Biochemist: Which surface does the binder cover? The target is a DUF1488 domain-containing protein from Rhizobiaceae, and the binder is a 68-residue minibinder.

Target sequence: MTLSFPNAARSYDETHMRVRFTGYDGMFEIKCFLSVDVFSGELSPRNATEKAYLAAFDDMRAQILETARRVYKSRPQATILLDRSHFH

Starting design: SSEAEAEAYLRSVQRYIMQAPETKGRIGLVTKEIEKLRAEGPEANAELIEQLEKFKRIVEEDLEAENQ

A model of the two together, with the target as the first chain:
């Protein structure tokens, strides 16, 4: 069971302070979220905009996707939330 | 029908199921869809049923994660 990420789209959910992105396990869409807390060392919530969070996501994309693959492989779920604890 | 039609069906059903706001509701919806496919033809729909049972298992993991 392996996630692929053929769709590079991502969007910001201001209500939950998360970046949404999509993975696929075969034909099934896996809803993935990244807490913006991952960026707290670089971006202050006071100063950060949607554009800033999405740019930070893009800069860290390879690591985020690999982390999502590892988490999914360990415990396959339809919805995955990544936060600071998943990154060292 | 074709593999493309099966993929389109599965993606459409998954999107419908995931619109339910609660995980228990999603499990109920996928279960009903599996039952519908079995009633229509368990042999003809065997591959679709297998795929939805796989999806049901990963949604059940969402529920277990929520309870921890």
């Amino acid at each position: 069971m392996t996630l692929s990420f053929p769709n590079a789209a991502r969007s910001y959910d201001e209500t939950h302070m998360r970046v949404r992105f999509t993975g696929y396990d075969g034909m099934f869409e896996i809803k993935c979220f990244l807490s913006v807390d991952v960026f707290s060392g670089e971006l202050s919530p006071r100063n950060a905009t949607e554009k800033a969070y999405l740019a930070a996501f893009d800069d860290m994309r390879a690591q985020i996707l690999e982390t999502a693959r590892r988490v999914y492989k360990s415990r396959p779920q339809a919805t995955i939330l990544l936060d600071r604890s998943h990154f060292h | 029908s074709s593999e493309a039609e099966a993929e389109a069906y599965l993606r459409s059903v998954q999107r419908y199921i995931m619109q339910a706001p609660e995980t228990k509701g999603r499990i109920g919806l996928v279960t009903k869809e599996i039952e519908k496919l079995r009633a229509e033809g368990p042999e003809a729909n065997a591959e679709l049923i297998e795929q939805l049972e796989k999806f049901k298992r990963i949604v059940e993991e969402d529920l277990e994660a929520e309870n921890q």

Structural biologist: It covers two stretches of strand and loop. Binder helix 1 lies against target Y24 to K31, while helix 3 meets both that stretch and target R75 to T79. All the structures and binding outcomes here are computed, not measured.

Biochemist: The start is our working design. What happens with M18G and V59L together?

Structural biologist: Binder M18, on helix 1, rests against target K31, while V59, on helix 3, grazes target A78. The pair is predicted to impair binding. G18 has no stable contact and L59 still only grazes A78, though binder L52 now meets target F28. Lost packing or glycine's flexibility may be responsible, but neither mutation is isolated.

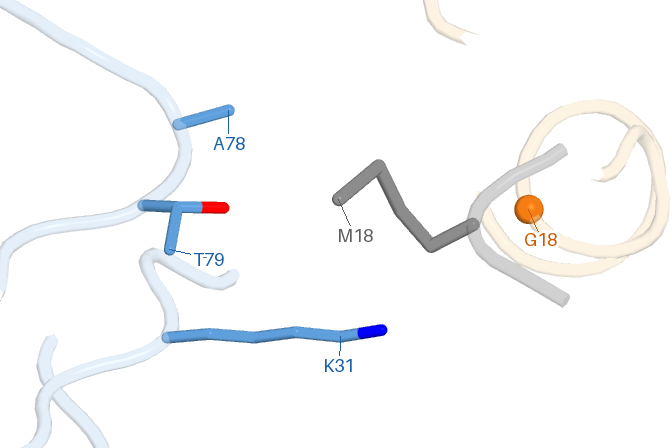
M18G near target K31, with the old side chain gray, the new residue orange and target residues blue. Only one of the repeated predictions is pictured each time, with dashes for its possible hydrogen bonds; the text goes by what most predictions agree on, which may be fewer bonds.

Biochemist: What about Q14L, on helix 1?

Structural biologist: Binder Q14 lies against target F28 and E29 and hydrogen-bonds to the E29 backbone. Leucine is predicted to impair binding severely, leaving no reliable pose. It is similar in size but lacks the amide, which suggests that the hydrogen bond helps position the helix.

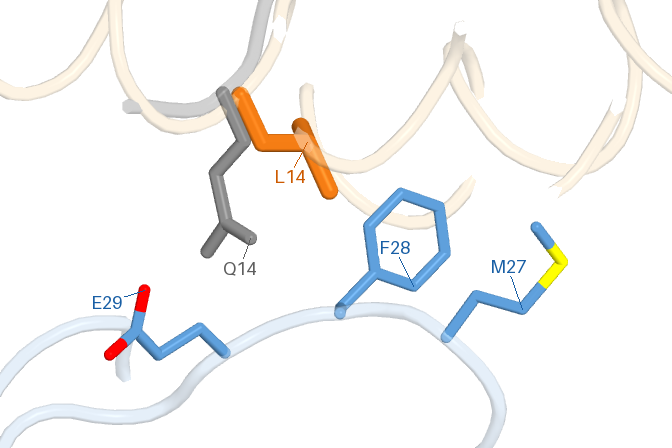
Q14L beside target M27, F28 and E29.

Biochemist: And next door, R15K?

Structural biologist: Binder R15 only brushes target E29. Predicted binding is essentially unchanged, so arginine stays. Lysine makes no lasting contact, but it keeps the charge, and there is probably little to lose here.

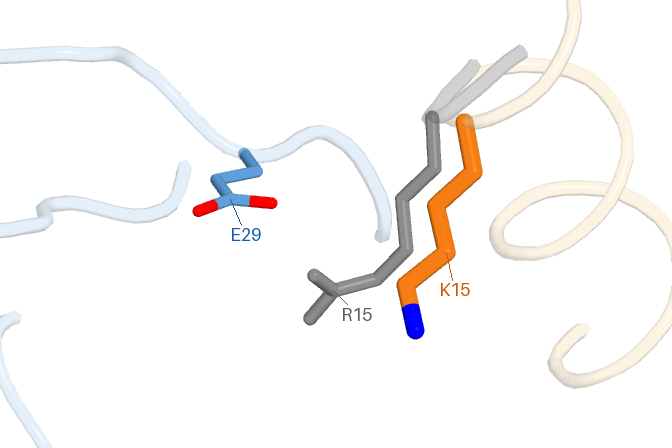
R15K near target E29.

Biochemist: How does L10I fare?

Structural biologist: Binder L10, on helix 1, sits against target M27. This mutant is predicted to bind about as well and is not kept. I10 touches both M27 and F28, binder R11 gains a hydrogen bond to the M27 backbone, and binder K54 meets F28. Either hydrophobic isomer seems to fit, and extra contacts need not bring an advantage.

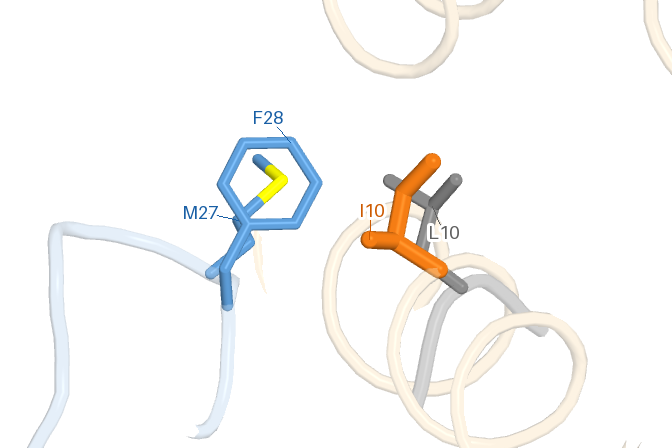
L10I beside target M27 and F28.

Biochemist: On helix 3, what does D62A do?

Structural biologist: Binder D62 rests on target A78 and hydrogen-bonds to the backbone of A78 and T79. The mutation is predicted to impair binding greatly, and the binder cannot be placed with confidence. A carboxylate can accept hydrogen bonds from backbone NH groups and a methyl cannot, so an anchor is probably lost.

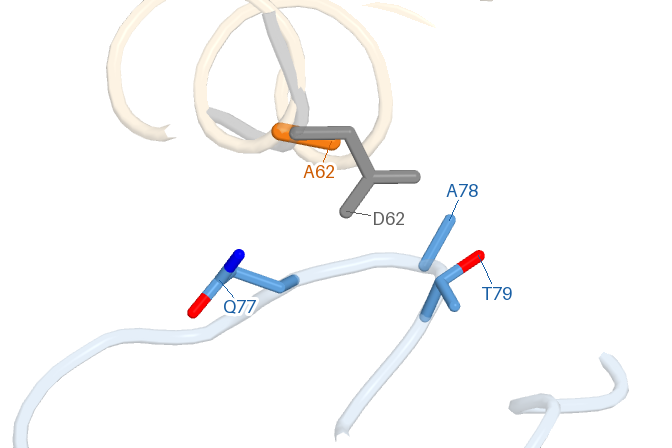
D62A laid onto the working design's pose, with target Q77, A78 and T79.

Biochemist: Suppose we combine Q51F with D62Q?

Structural biologist: Binder Q51, also on helix 3, contacts target M27 and F28, while D62 holds the backbone of target A78 and T79. Together they are predicted to impair binding sharply. No dependable pose emerges. Glutamine is longer than aspartate and uncharged, which may spoil the anchor, though the bulky phenylalanine could contribute.

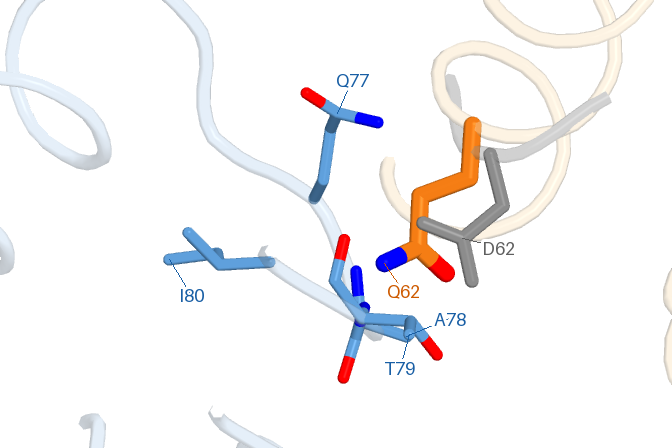
D62Q superimposed on the working design's pose, with target Q77 to I80.

Biochemist: And Q51V with D62T?

Structural biologist: The same contacts are at stake, with target M27 and F28 for Q51 and target A78 and T79 for D62. This mutant too is predicted to impair binding severely, with no trustworthy pose. Threonine's hydroxyl may be a poor substitute for a carboxylate, and both new residues are beta-branched, which helices tend to disfavor.

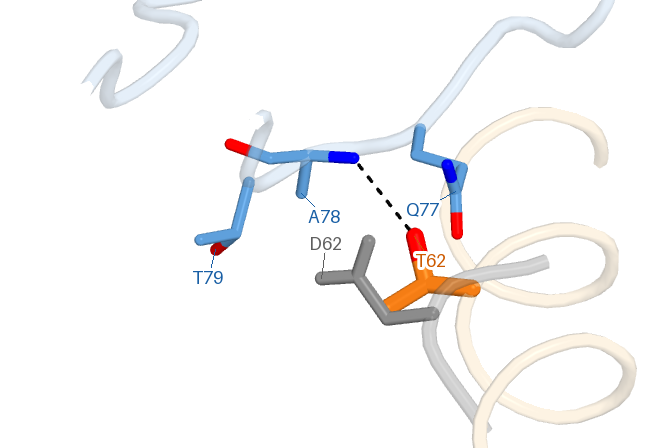
D62T beside target Q77, A78 and T79.

Biochemist: What comes of R26L plus K54V?

Structural biologist: Binder R26, on helix 2, just reaches target T79, and K54, on helix 3, forms a salt bridge with target D25. The combination is predicted to impair binding greatly, and its placement is uncertain. Losing the bridge is a plausible cause, but two positive charges go at once, so the blame cannot be assigned.

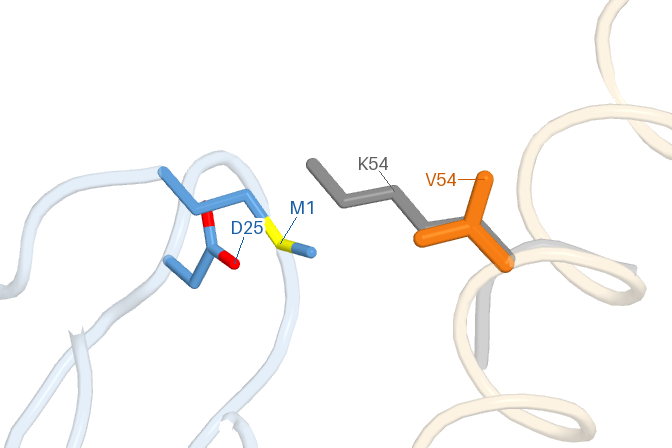
K54V laid onto the working design's pose, with target M1 and D25.

Biochemist: How about E7N with D62E?

Structural biologist: Binder E7, on helix 1, leans on target M27, and D62 bonds to target A78 and T79. The prediction is that these mutations impair binding heavily, leaving no convincing pose. Glutamate keeps the charge but adds a methylene, so exact reach may matter at 62, although E7N clouds that inference.

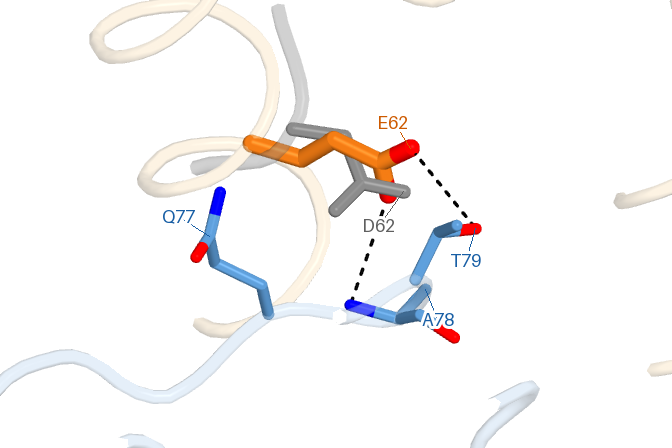
D62E beside target Q77, A78 and T79.

Biochemist: What does E61D do alone?

Structural biologist: Binder E61, on helix 3, makes a salt bridge with target R75 and lies against P76 and Q77. Shortening it is predicted to impair binding severely, so the start remains our working design. Without a reliable pose, contacts cannot explain why. Aspartate may weaken the helix or hold its charge awkwardly near the target loop.

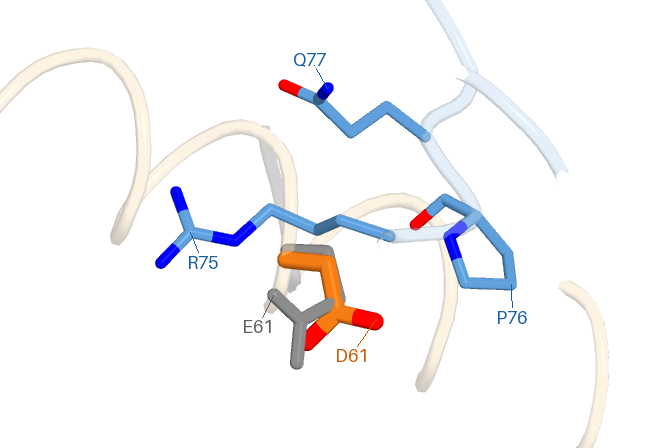
E61D beside target R75, P76 and Q77.

Biochemist: And E7L, back on helix 1?

Structural biologist: Binder E7 touches target M27. Leucine is predicted to improve binding, and this mutant becomes the working design. L7 still contacts M27, while binder R11 gains a hydrogen bond to the M27 backbone and binder K54 meets target F28. Those gains also accompany L10I without benefit, so removing an acid beside the nonpolar methionine seems the likelier reason.

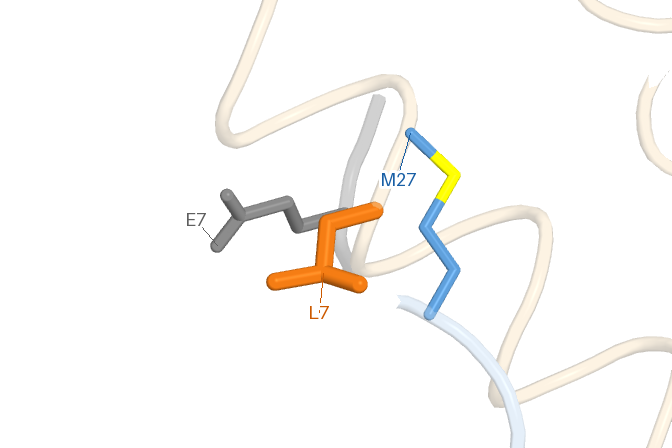
E7L beside target M27.

Biochemist: From there, what about L7R with I58L?

Structural biologist: Binder L7 rests on target M27. Binder I58, on helix 3, contacts target P76, Q77 and A78, with a backbone-to-backbone hydrogen bond to A78. The pair is predicted to improve binding, and both are carried forward. L58 keeps those contacts and adds target Y72. R7 still meets M27, though binder R11 loses its hydrogen bond there. Leucine's shape may fit better against the tyrosine ring, but neither mutation can be credited separately.

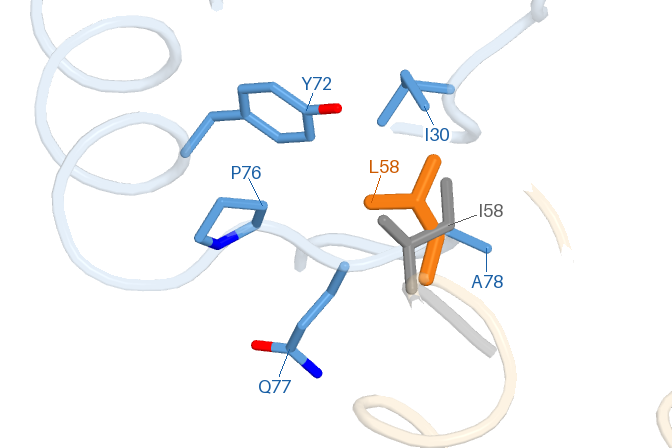
I58L among target I30, Y72, P76, Q77 and A78.

Biochemist: What does A65D do, late in helix 3?

Structural biologist: Binder A65 skims target R75 and Q77. Binding is predicted to stay about level, so alanine remains. D65 settles against both, adding a salt bridge to R75 and a hydrogen bond to Q77, and binder R11 regains its bond to target M27. The cost of stripping water from these polar groups may cancel the gain.

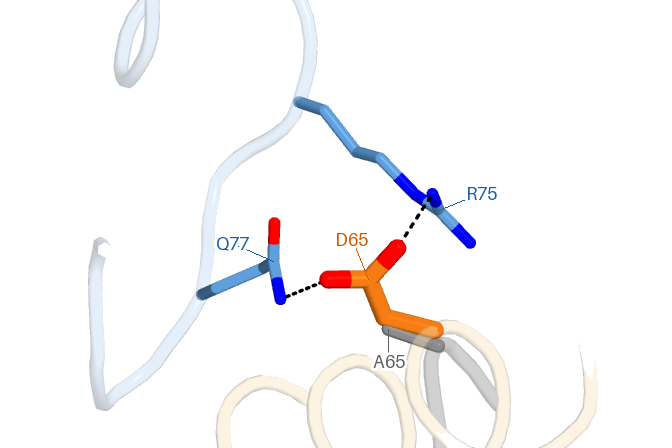
A65D beside target R75 and Q77.

Biochemist: And R7V together with E61A?

Structural biologist: Binder R7 contacts target M27, while E61 touches target Q77 and pairs with R75. Little change in binding is predicted, and the working design stands. V7 keeps M27, A61 keeps only Q77, and binder R11 again bonds to the M27 backbone. Unless valine compensates, the salt bridge looks dispensable, suggesting that the trouble with E61D lies in aspartate itself.

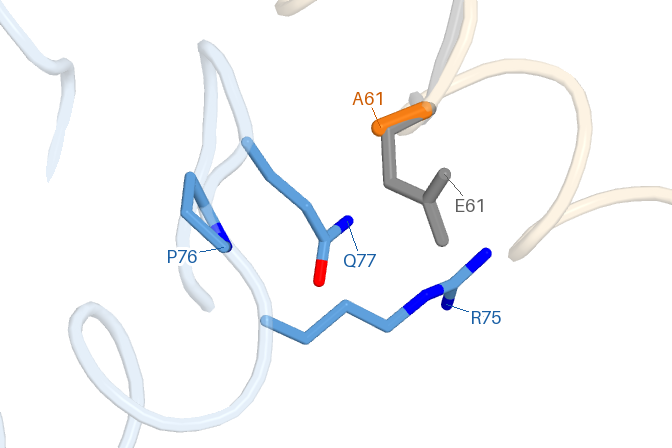
E61A beside target R75, P76 and Q77.

Biochemist: What happens with A6M?

Structural biologist: Binder A6, on helix 1, has no persistent contact with the target. Methionine is predicted to improve binding and joins the working design. M6 only brushes target M27. It may add some nonpolar cover there, but so light a contact does not really explain the result.

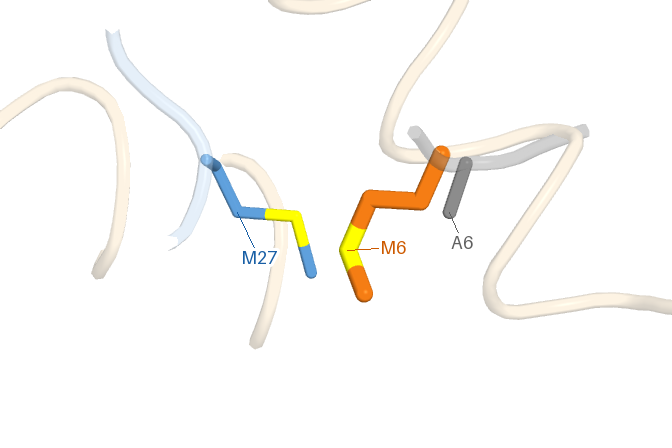
A6M near target M27.

Biochemist: How does R11M with D62Y come out?

Structural biologist: Binder R11, on helix 1, lies against target Y24. Binder D62 now hydrogen-bonds to target Q77 and T79, as well as to the backbone of A78 and T79. These mutations are predicted to impair binding greatly, and no credible pose remains. A bulky tyrosine probably cannot reproduce that compact network, though R11M may share the blame.

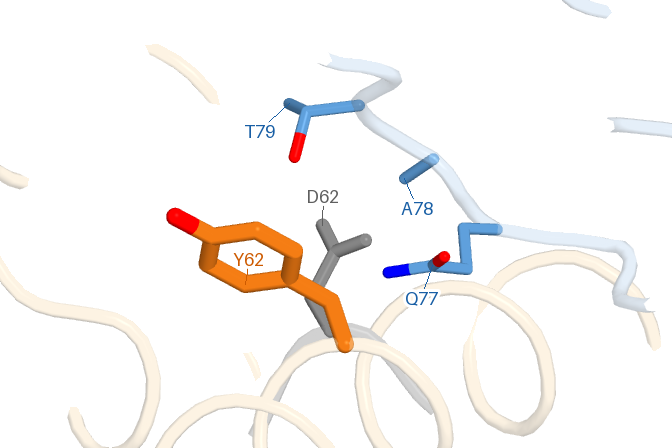
D62Y superimposed on the working design's pose, with target Q77, A78 and T79.

Biochemist: And L58K?

Structural biologist: Binder L58 nestles among target Y72, P76, Q77 and A78, with its backbone bonded to A78. Lysine is predicted to impair binding severely, so leucine stays. The mutant has no reliable pose, plausibly because it would put a charge into a largely nonpolar niche.

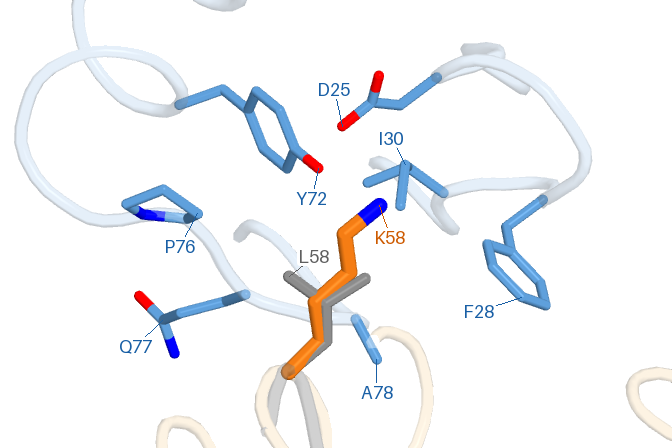
L58K laid onto the working design's pose, with target F28, I30, Y72 and P76 to A78.

Biochemist: Which design ranks best overall?

Structural biologist: The one carrying A6M, E7R and I58L relative to the start. Together these are predicted to improve binding greatly, and the interface is modelled with confidence.

Final design: SSEAEMRAYLRSVQRYIMQAPETKGRIGLVTKEIEKLRAEGPEANAELIEQLEKFKRLVEEDLEAENQ

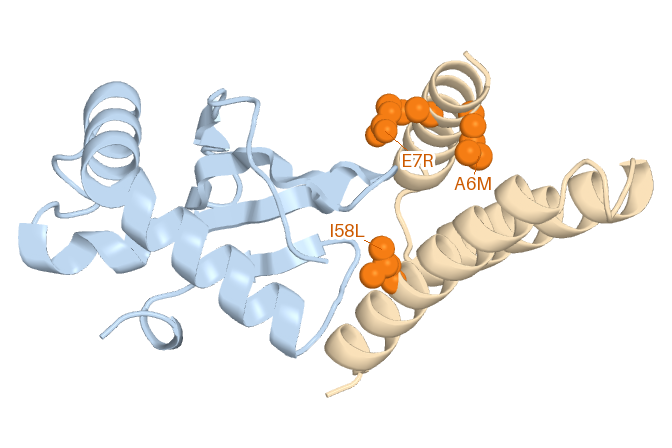
The whole final complex, with the target pale blue, the binder pale orange and side chains that differ from the start as orange spheres.

Biochemist: So what does this target want from a binder?

Structural biologist: The predictions favor polar anchors on the target's backbone, with nonpolar packing beside them. Binder Q14 supplies an amide for target E29, and binder D62 a short carboxylate for target Q77 to T79. Binder position 58 suits a hydrophobic side chain, with leucine reaching target Y72.

Around target M27 and F28, the favored design uses binder L10, Q51 and F55, with methionine at 6 and R11 against target Y24. At binder position 7, leucine outranks glutamate, and arginine and valine appear acceptable in the combinations tried. Salt bridges to target R75 seem to add little.

The predictions argue against leucine at binder position 14, lysine at 58, aspartate at 61 and every tested replacement of D62, although only alanine is tried there alone. They also urge caution with M18G and K54V, each seen only alongside another mutation.